Design review: a minibinder against a bacteriophage protein

Target, a bacteriophage protein or possibly one domain of it: MERDELADDRMAFMAGEVGCVVFELIYNGIEINKDNIVGFLEGKRKAVGNVIHKGVLRDAAEMVRKGK

Starting binder, 90 residues: MSEKERWEIIIAAFKAYLRANIGPNPDKEPVLKELEEIAEKLRNGEITRKELVERLRKILEAAKELYKKYGDENILIMIKVLEKLIKQLE

Predicted structure:
Amino acid sequence: MERDELADDRMAFMAGEVGCVVFELIYNGIEINKDNIVGFLEGKRKAVGNVIHKGVLRDAAEMVRKGK
Amino acid sequence: MSEKERWEIIIAAFKAYLRANIGPNPDKEPVLKELEEIAEKLRNGEITRKELVERLRKILEAAKELYKKYGDENILIMIKVLEKLIKQLE
Repeated sequence: MERDELADDRMAFMAGEVGCVVFELIYNGIEINKDNIVGFLEGKRKAVGNVIHKGVLRDAAEMVRKGK
Repeated sequence: MSEKERWEIIIAAFKAYLRANIGPNPDKEPVLKELEEIAEKLRNGEITRKELVERLRKILEAAKELYKKYGDENILIMIKVLEKLIKQLE
């Protein structure tokens, strides 16, 4: 199993989760900013049960905190 | 956050959403290409509000055709978000 392809897949998963959160903000009329994106990612992280999924959401929130 | 940065985030979200939720489908590639063109124009400051609306409407029409063809509820979500965004710009 190639490490570079696993990293690319994880980055795509992280980006997809951020994309889903941005869609939720737009649909609900909530301002798009880093704090709201991070807050929704952390909220979802607490709600999901899968350990890999929780890790992806944590890493996505950190990526947003540092600037995309 | 500047309006430019906000739109760059929105366009990136559409690209990521298409890649993550609609799966490998060659019919999505023209939509992804259009989104990339919008992103490049935003980065360069080369897009007007009028052109952004026009390009988003083209993406909306393409998304509607994809939904008619495949019935994927993830495409319907994208359509609804596009409709809200276009209404905000008009």

The site is a largely nonpolar face of a target helix, together with the loop that follows it. Target A15, G19 and C20 form a low stretch with little side-chain bulk. Beyond it stand target V22, F23, I26 and Y27, and then I32 in the loop. The starting binder covers this surface with two helices. From helix 1, R6 and I10 meet target I32, with I10 also reaching target I26, while A13, F14, A16 and Y17 lie across the stretch from target A15 to F23. From helix 4, M78, K80, V81, K84 and L85 cover target F23, I26 and Y27.

All structures here are models, and every verdict on binding comes from a computed assessment of the interface, with nothing measured. Each variant is made from the current lead and compared with it. Replacements are always in the binder.

1. For this binder, R6->K with K80->Q is predicted to be about binding-neutral. In helix 1, K6 rests against target I32 as the arginine does, plausibly because both offer a run of nonpolar carbons beneath the charged tip. In helix 4, Q80 only grazes target Y27, where the lysine makes fuller contact. Unless the two effects cancel, neither the arginine head group nor that lysine contact appears essential. The starting design remains the current lead.

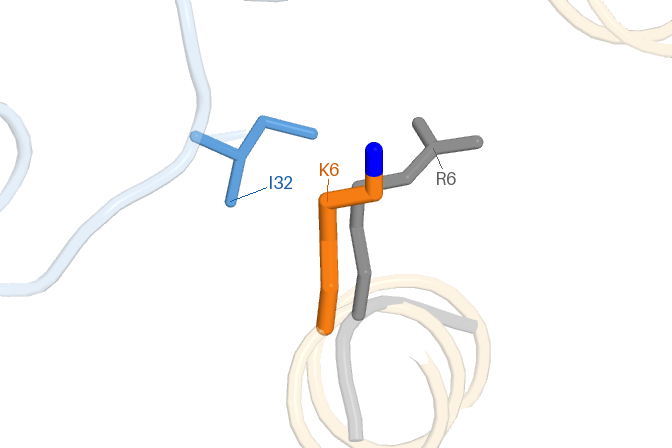
R6->K beside target I32, with the old side chain in gray, the new one in orange and target residues in blue. Throughout, dashed lines are the polar contacts of just the one model drawn; a bond that most other predictions lack is treated as absent in the text.

2. Predicted affinity for the F14->L variant goes down. This helix 1 position sits against target F23 with either side chain, so the contact survives and the loss may lie in its quality. Leucine is nonpolar too, but its shorter, forked shape probably covers the target ring less well than phenylalanine does. The replacement is not kept.

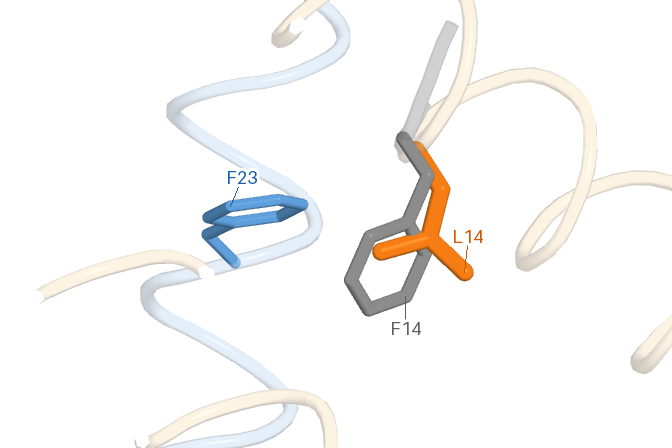
F14->L next to target F23.

3. The F14->K and L85->V variant, modelled in complex with the target, is seemingly a much weaker binder. It has no reliable docked arrangement from which to read new contacts. In the current lead, F14 lies against target F23 and L85, in helix 4, against target I26. Lysine would bring a charge to a nonpolar patch, while valine has less reach than leucine and suits a helix less well. Either could be responsible, and both are dropped.

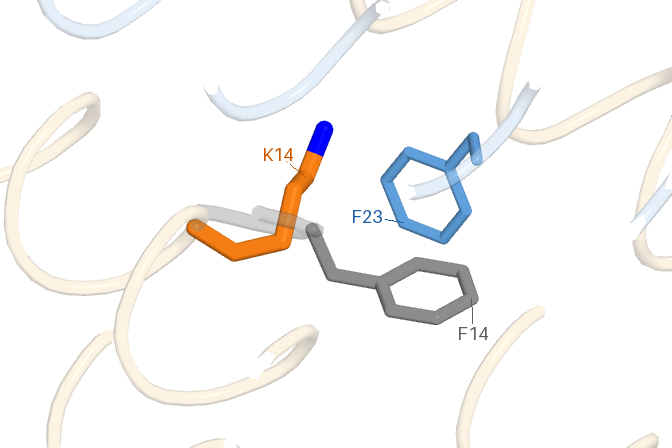
F14->K with target F23.

4. Were the binder to take on A13->F and A16->L, the expected result would be a large loss of binding. Both alanines are in helix 1 and sit close to the target helix, A13 against target G19, V22 and F23, and A16 against target A15. With the larger side chains, the model finds no convincing placement for the binder. A likely reading is that the helices approach too closely here to admit the added bulk, though the two replacements cannot be judged separately. Neither is retained.

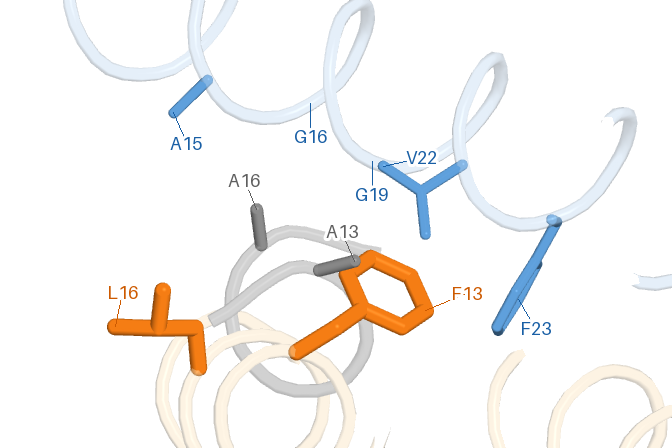
A13->F and A16->L among target A15, G16, G19, V22 and F23.

5. With P30->K, computed affinity for the target improves. Position 30 is in helix 2 and has no consistent contact with the target as either proline or lysine, so the contacts do not explain the gain. Lysine is generally more comfortable in a helix than proline, and an indirect effect on the binder's fold is possible. This variant becomes the current lead, and K30 is carried forward.

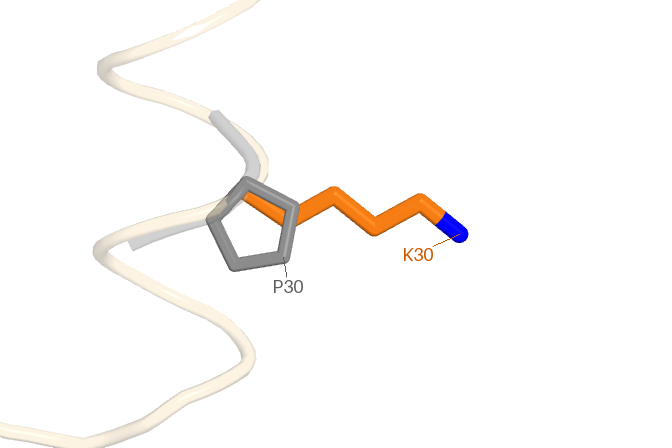
P30->K, with no target residue near enough to be drawn.

6. F14->Y is predicted to hinder binding. The tyrosine still meets target F23, and binder I77 gains contact with the same ring. However, binder A13 loses its contact with target G19, and binder K84 loses a hydrogen bond to the backbone of target Y27. The only chemical addition is a hydroxyl, which may be awkward to accommodate in this nonpolar region and may shift how both helices sit. The current lead keeps F14.

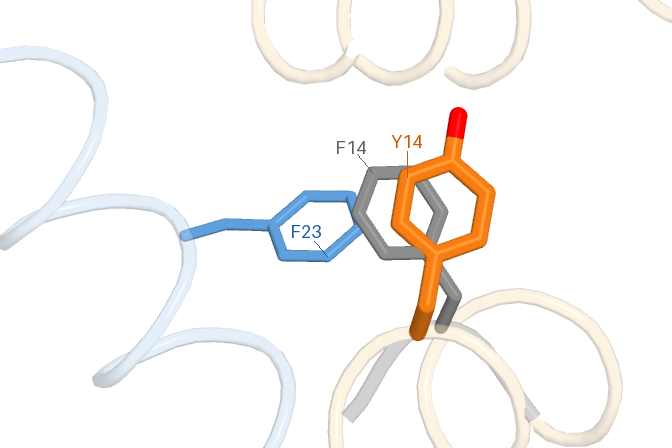
F14->Y beside target F23.

7. For A13->S combined with A16->V, predicted affinity falls sharply. S13 keeps the alanine's contacts with target G19 and V22 and also touches target F23. V16 gives up the contact with target A15 and only brushes target G16. Serine places a polar group on a nonpolar surface, and valine branches right beside the backbone, where room seems scarce. The share of each is unknown, but even this modest pair of changes is poorly tolerated. Both alanines stay.

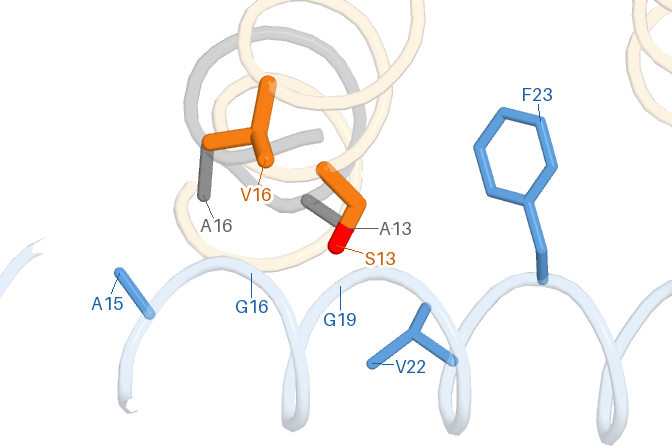
A13->S and A16->V with target A15, G16, G19, V22 and F23.

8. Modelled with the target, the I77->A variant seems to bind about as well as the current lead. I77, in helix 4, makes only marginal contact with target F23, and alanine has no lasting contact at all. Binder F14, Y17, M78 and V81 already surround that ring in the starting model, which may be why the isoleucine is dispensable. The current lead is unchanged.

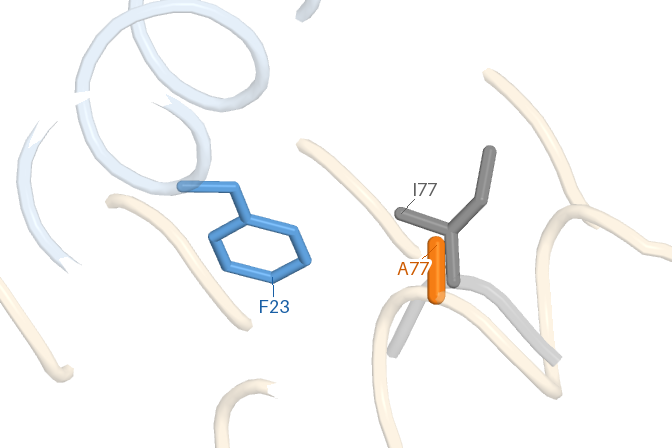
I77->A near target F23.

9. Were the binder to carry R6->F, a large loss of binding would be expected. The arginine lies against target I32 in the loop, whereas the phenylalanine variant cannot be docked with confidence. A nonpolar ring might seem a good partner for isoleucine, but it is broad and rigid, and it may not fit where the slender arginine and lysine chains do. The replacement is discarded.

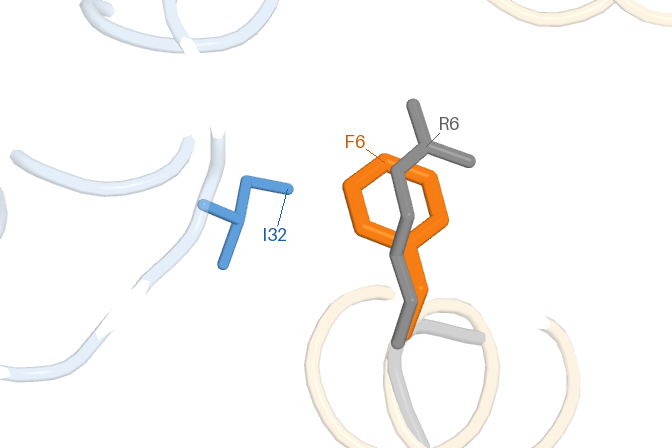
R6->F beside target I32, with the variant laid onto the earlier design's pose.

10. After N21->Y and L52->Y, computed affinity is improved. In helix 1, N21 only skims target C20, while Y21 settles against both target G16 and C20. Glycine leaves an open patch on a helix that a flat ring can cover. Position 52, in helix 3, has no regular target contact before or after. Elsewhere, binder Q88 gains a hydrogen bond to the backbone of target I26, and binder K84 loses its bond to the backbone of target Y27. Y21 offers the more direct explanation, but it is not tested alone. Both tyrosines enter the current lead.

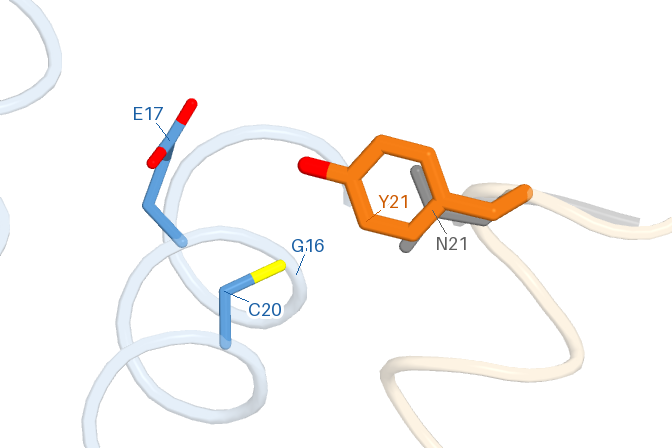
N21->Y with target G16, E17 and C20.

11. For this binder, I9->T is predicted to hinder binding severely. I9, in helix 1, touches target V22, I32 and K68 only lightly, yet the threonine variant has no dependable bound pose. Threonine keeps the branched shape but is smaller and carries a hydroxyl. The result suggests that nonpolar bulk matters here, for the interface or for the binder's own helix, more than the light contacts imply. I9 stays.

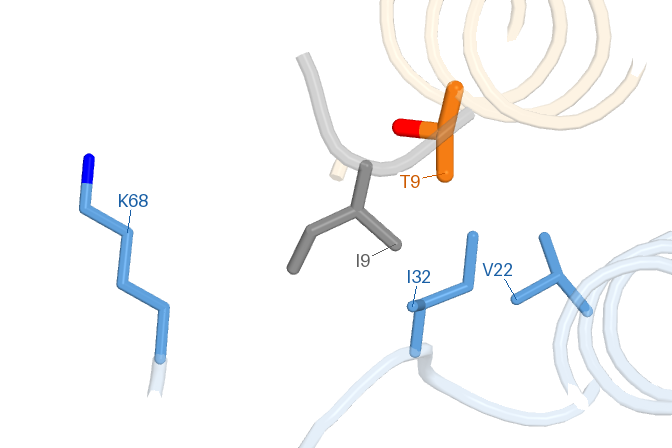
I9->T among target V22, I32 and K68.

12. Predicted affinity for the I9->L and I77->F variant stays about the same. L9 makes firmer contact with target V22 in place of the isoleucine's scattered light ones. F77 reaches both target F23 and Y27, and binder K80 gains contact with target Y27. Leucine preserves the size and nonpolar character that threonine lacks, which fits the reading of position 9 above. At position 77, neither trimming the side chain nor enlarging it in this pairing brings a clear change, despite the added contacts here. Neither replacement is adopted.

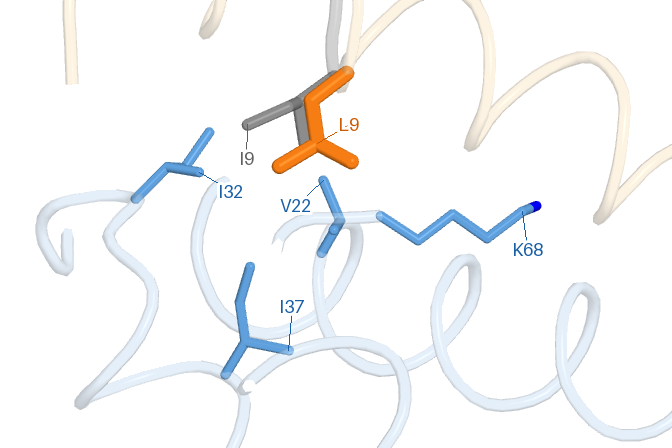
I9->L with target V22, I32, I37 and K68.

13. The I10->V and Q88->A variant is, in the model, seemingly a far weaker binder, and its position on the target is uncertain. In the current lead, I10 bridges target I26 and I32, and Q88, in helix 4, hydrogen-bonds to the backbone of target I26. Valine is one carbon smaller and may not span that gap, while alanine cannot make the side-chain bond. Both changes remove something around target I26, and the loss cannot be assigned to either alone. The current lead stands.

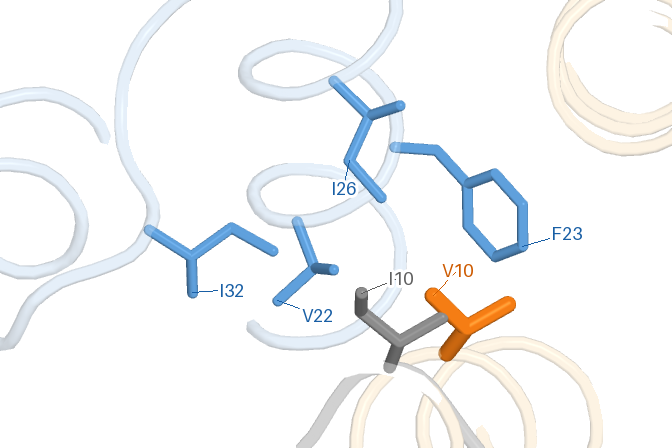
I10->V among target V22, F23, I26 and I32.

14. Were the binder to adopt F14->M, little change in binding would be expected. Methionine keeps the contact with target F23. Binder I9 also firms up against target V22, and binder Y21 gains a hydrogen bond to target E17. An aromatic ring is evidently not required at position 14. Methionine's long, flexible, nonpolar chain may follow the target ring better than forked leucine, without the polar group of tyrosine or lysine. With no clear gain, F14 remains.

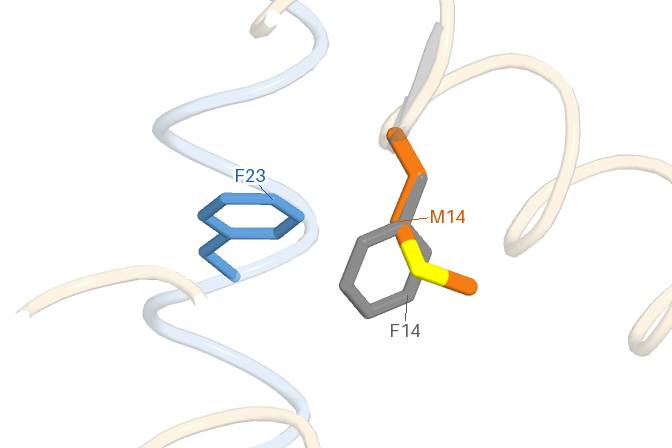
F14->M against target F23.

15. Following A13->Y and L85->A, computed affinity is greatly reduced, and no trustworthy complex emerges. In the current lead, A13 sits against target G19 and V22, while L85 has only slight contact with target I26. Tyrosine probably crowds the close approach at position 13, as phenylalanine may in variant 4. Removing most of the leucine could also weaken helix 4's packing, so the cause is not isolated. Both replacements are dropped.

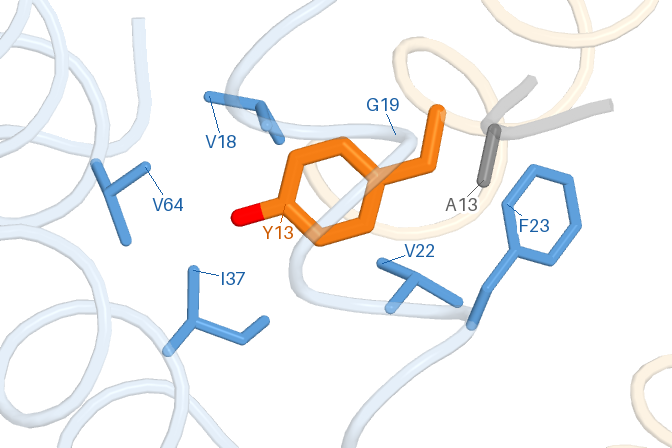
A13->Y with target V18, G19, V22, F23, I37 and V64.

16. R6->V together with A20->V is predicted to help binding. V6 keeps the contact with target I32 using a compact nonpolar side chain, so a charge appears unnecessary there. Further along helix 1, A20 only grazes target A12 and G16, whereas V20 sits snugly against both, apparently filling space left by these small target residues. Binder A13 also regains contact with target F23. The gain belongs to the pair, and both valines are carried forward.

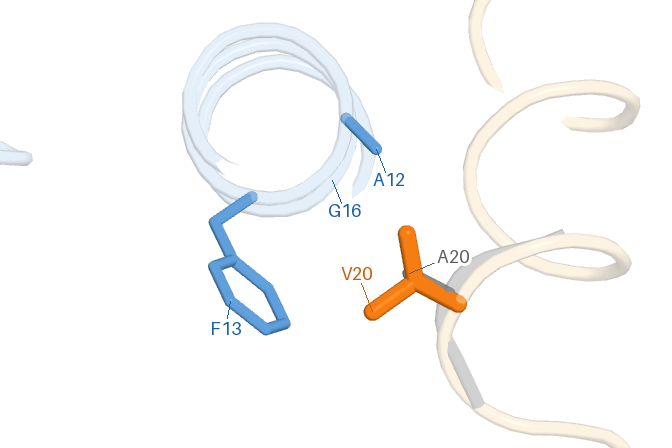
A20->V with target A12, F13 and G16.

Variant 16 is the best design overall. It carries R6->V, A20->V, N21->Y, P30->K and L52->Y, has a confidently modelled interface, and is predicted to bind far better than the starting design.

Final binder: MSEKEVWEIIIAAFKAYLRVYIGPNPDKEKVLKELEEIAEKLRNGEITRKEYVERLRKILEAAKELYKKYGDENILIMIKVLEKLIKQLE

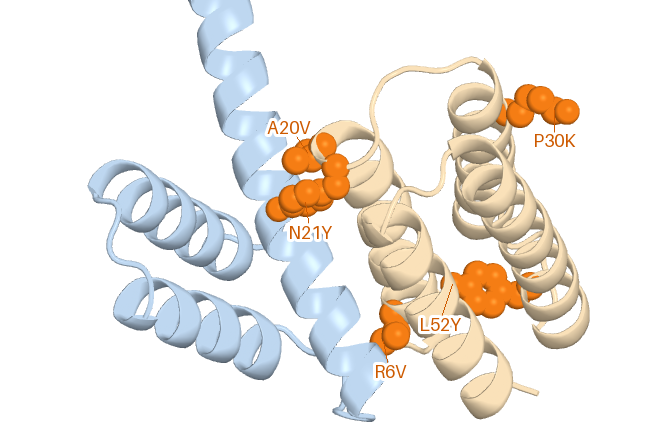
The whole final complex, with the target in pale blue, the binder in pale orange and the side chains that differ from the start as orange spheres.

The predictions favor a mostly nonpolar binder face whose side-chain sizes follow the relief of the target. Around target F23 and I26, the interface is carried by binder I10, F14, Y17, M78, V81 and L85, although Y17, M78 and V81 are never varied. Binder K84 lies against target Y27, and Q88 adds a hydrogen bond to the backbone of target I26. Position 14 does best with phenylalanine or methionine, and worse with leucine or tyrosine. Toward target V22 and I32, the models favor isoleucine or leucine over threonine at position 9, and accept valine, arginine or lysine at position 6, but not phenylalanine.

Where the helices come closest, over target A15 and G19, the predictions favor leaving binder positions 13 and 16 as alanine. Further along, over target A12, G16 and C20, there appears to be room for more, and valine at 20 and tyrosine at 21 each belong to an improved pair. Position 77 is permissive, and lysine is favored over proline at 30 for reasons the interface does not show. On evidence from paired replacements, the other changes to avoid are bulk or polarity at 13, bulk at 16, charge at 14, and shorter side chains at 10, 85 and 88.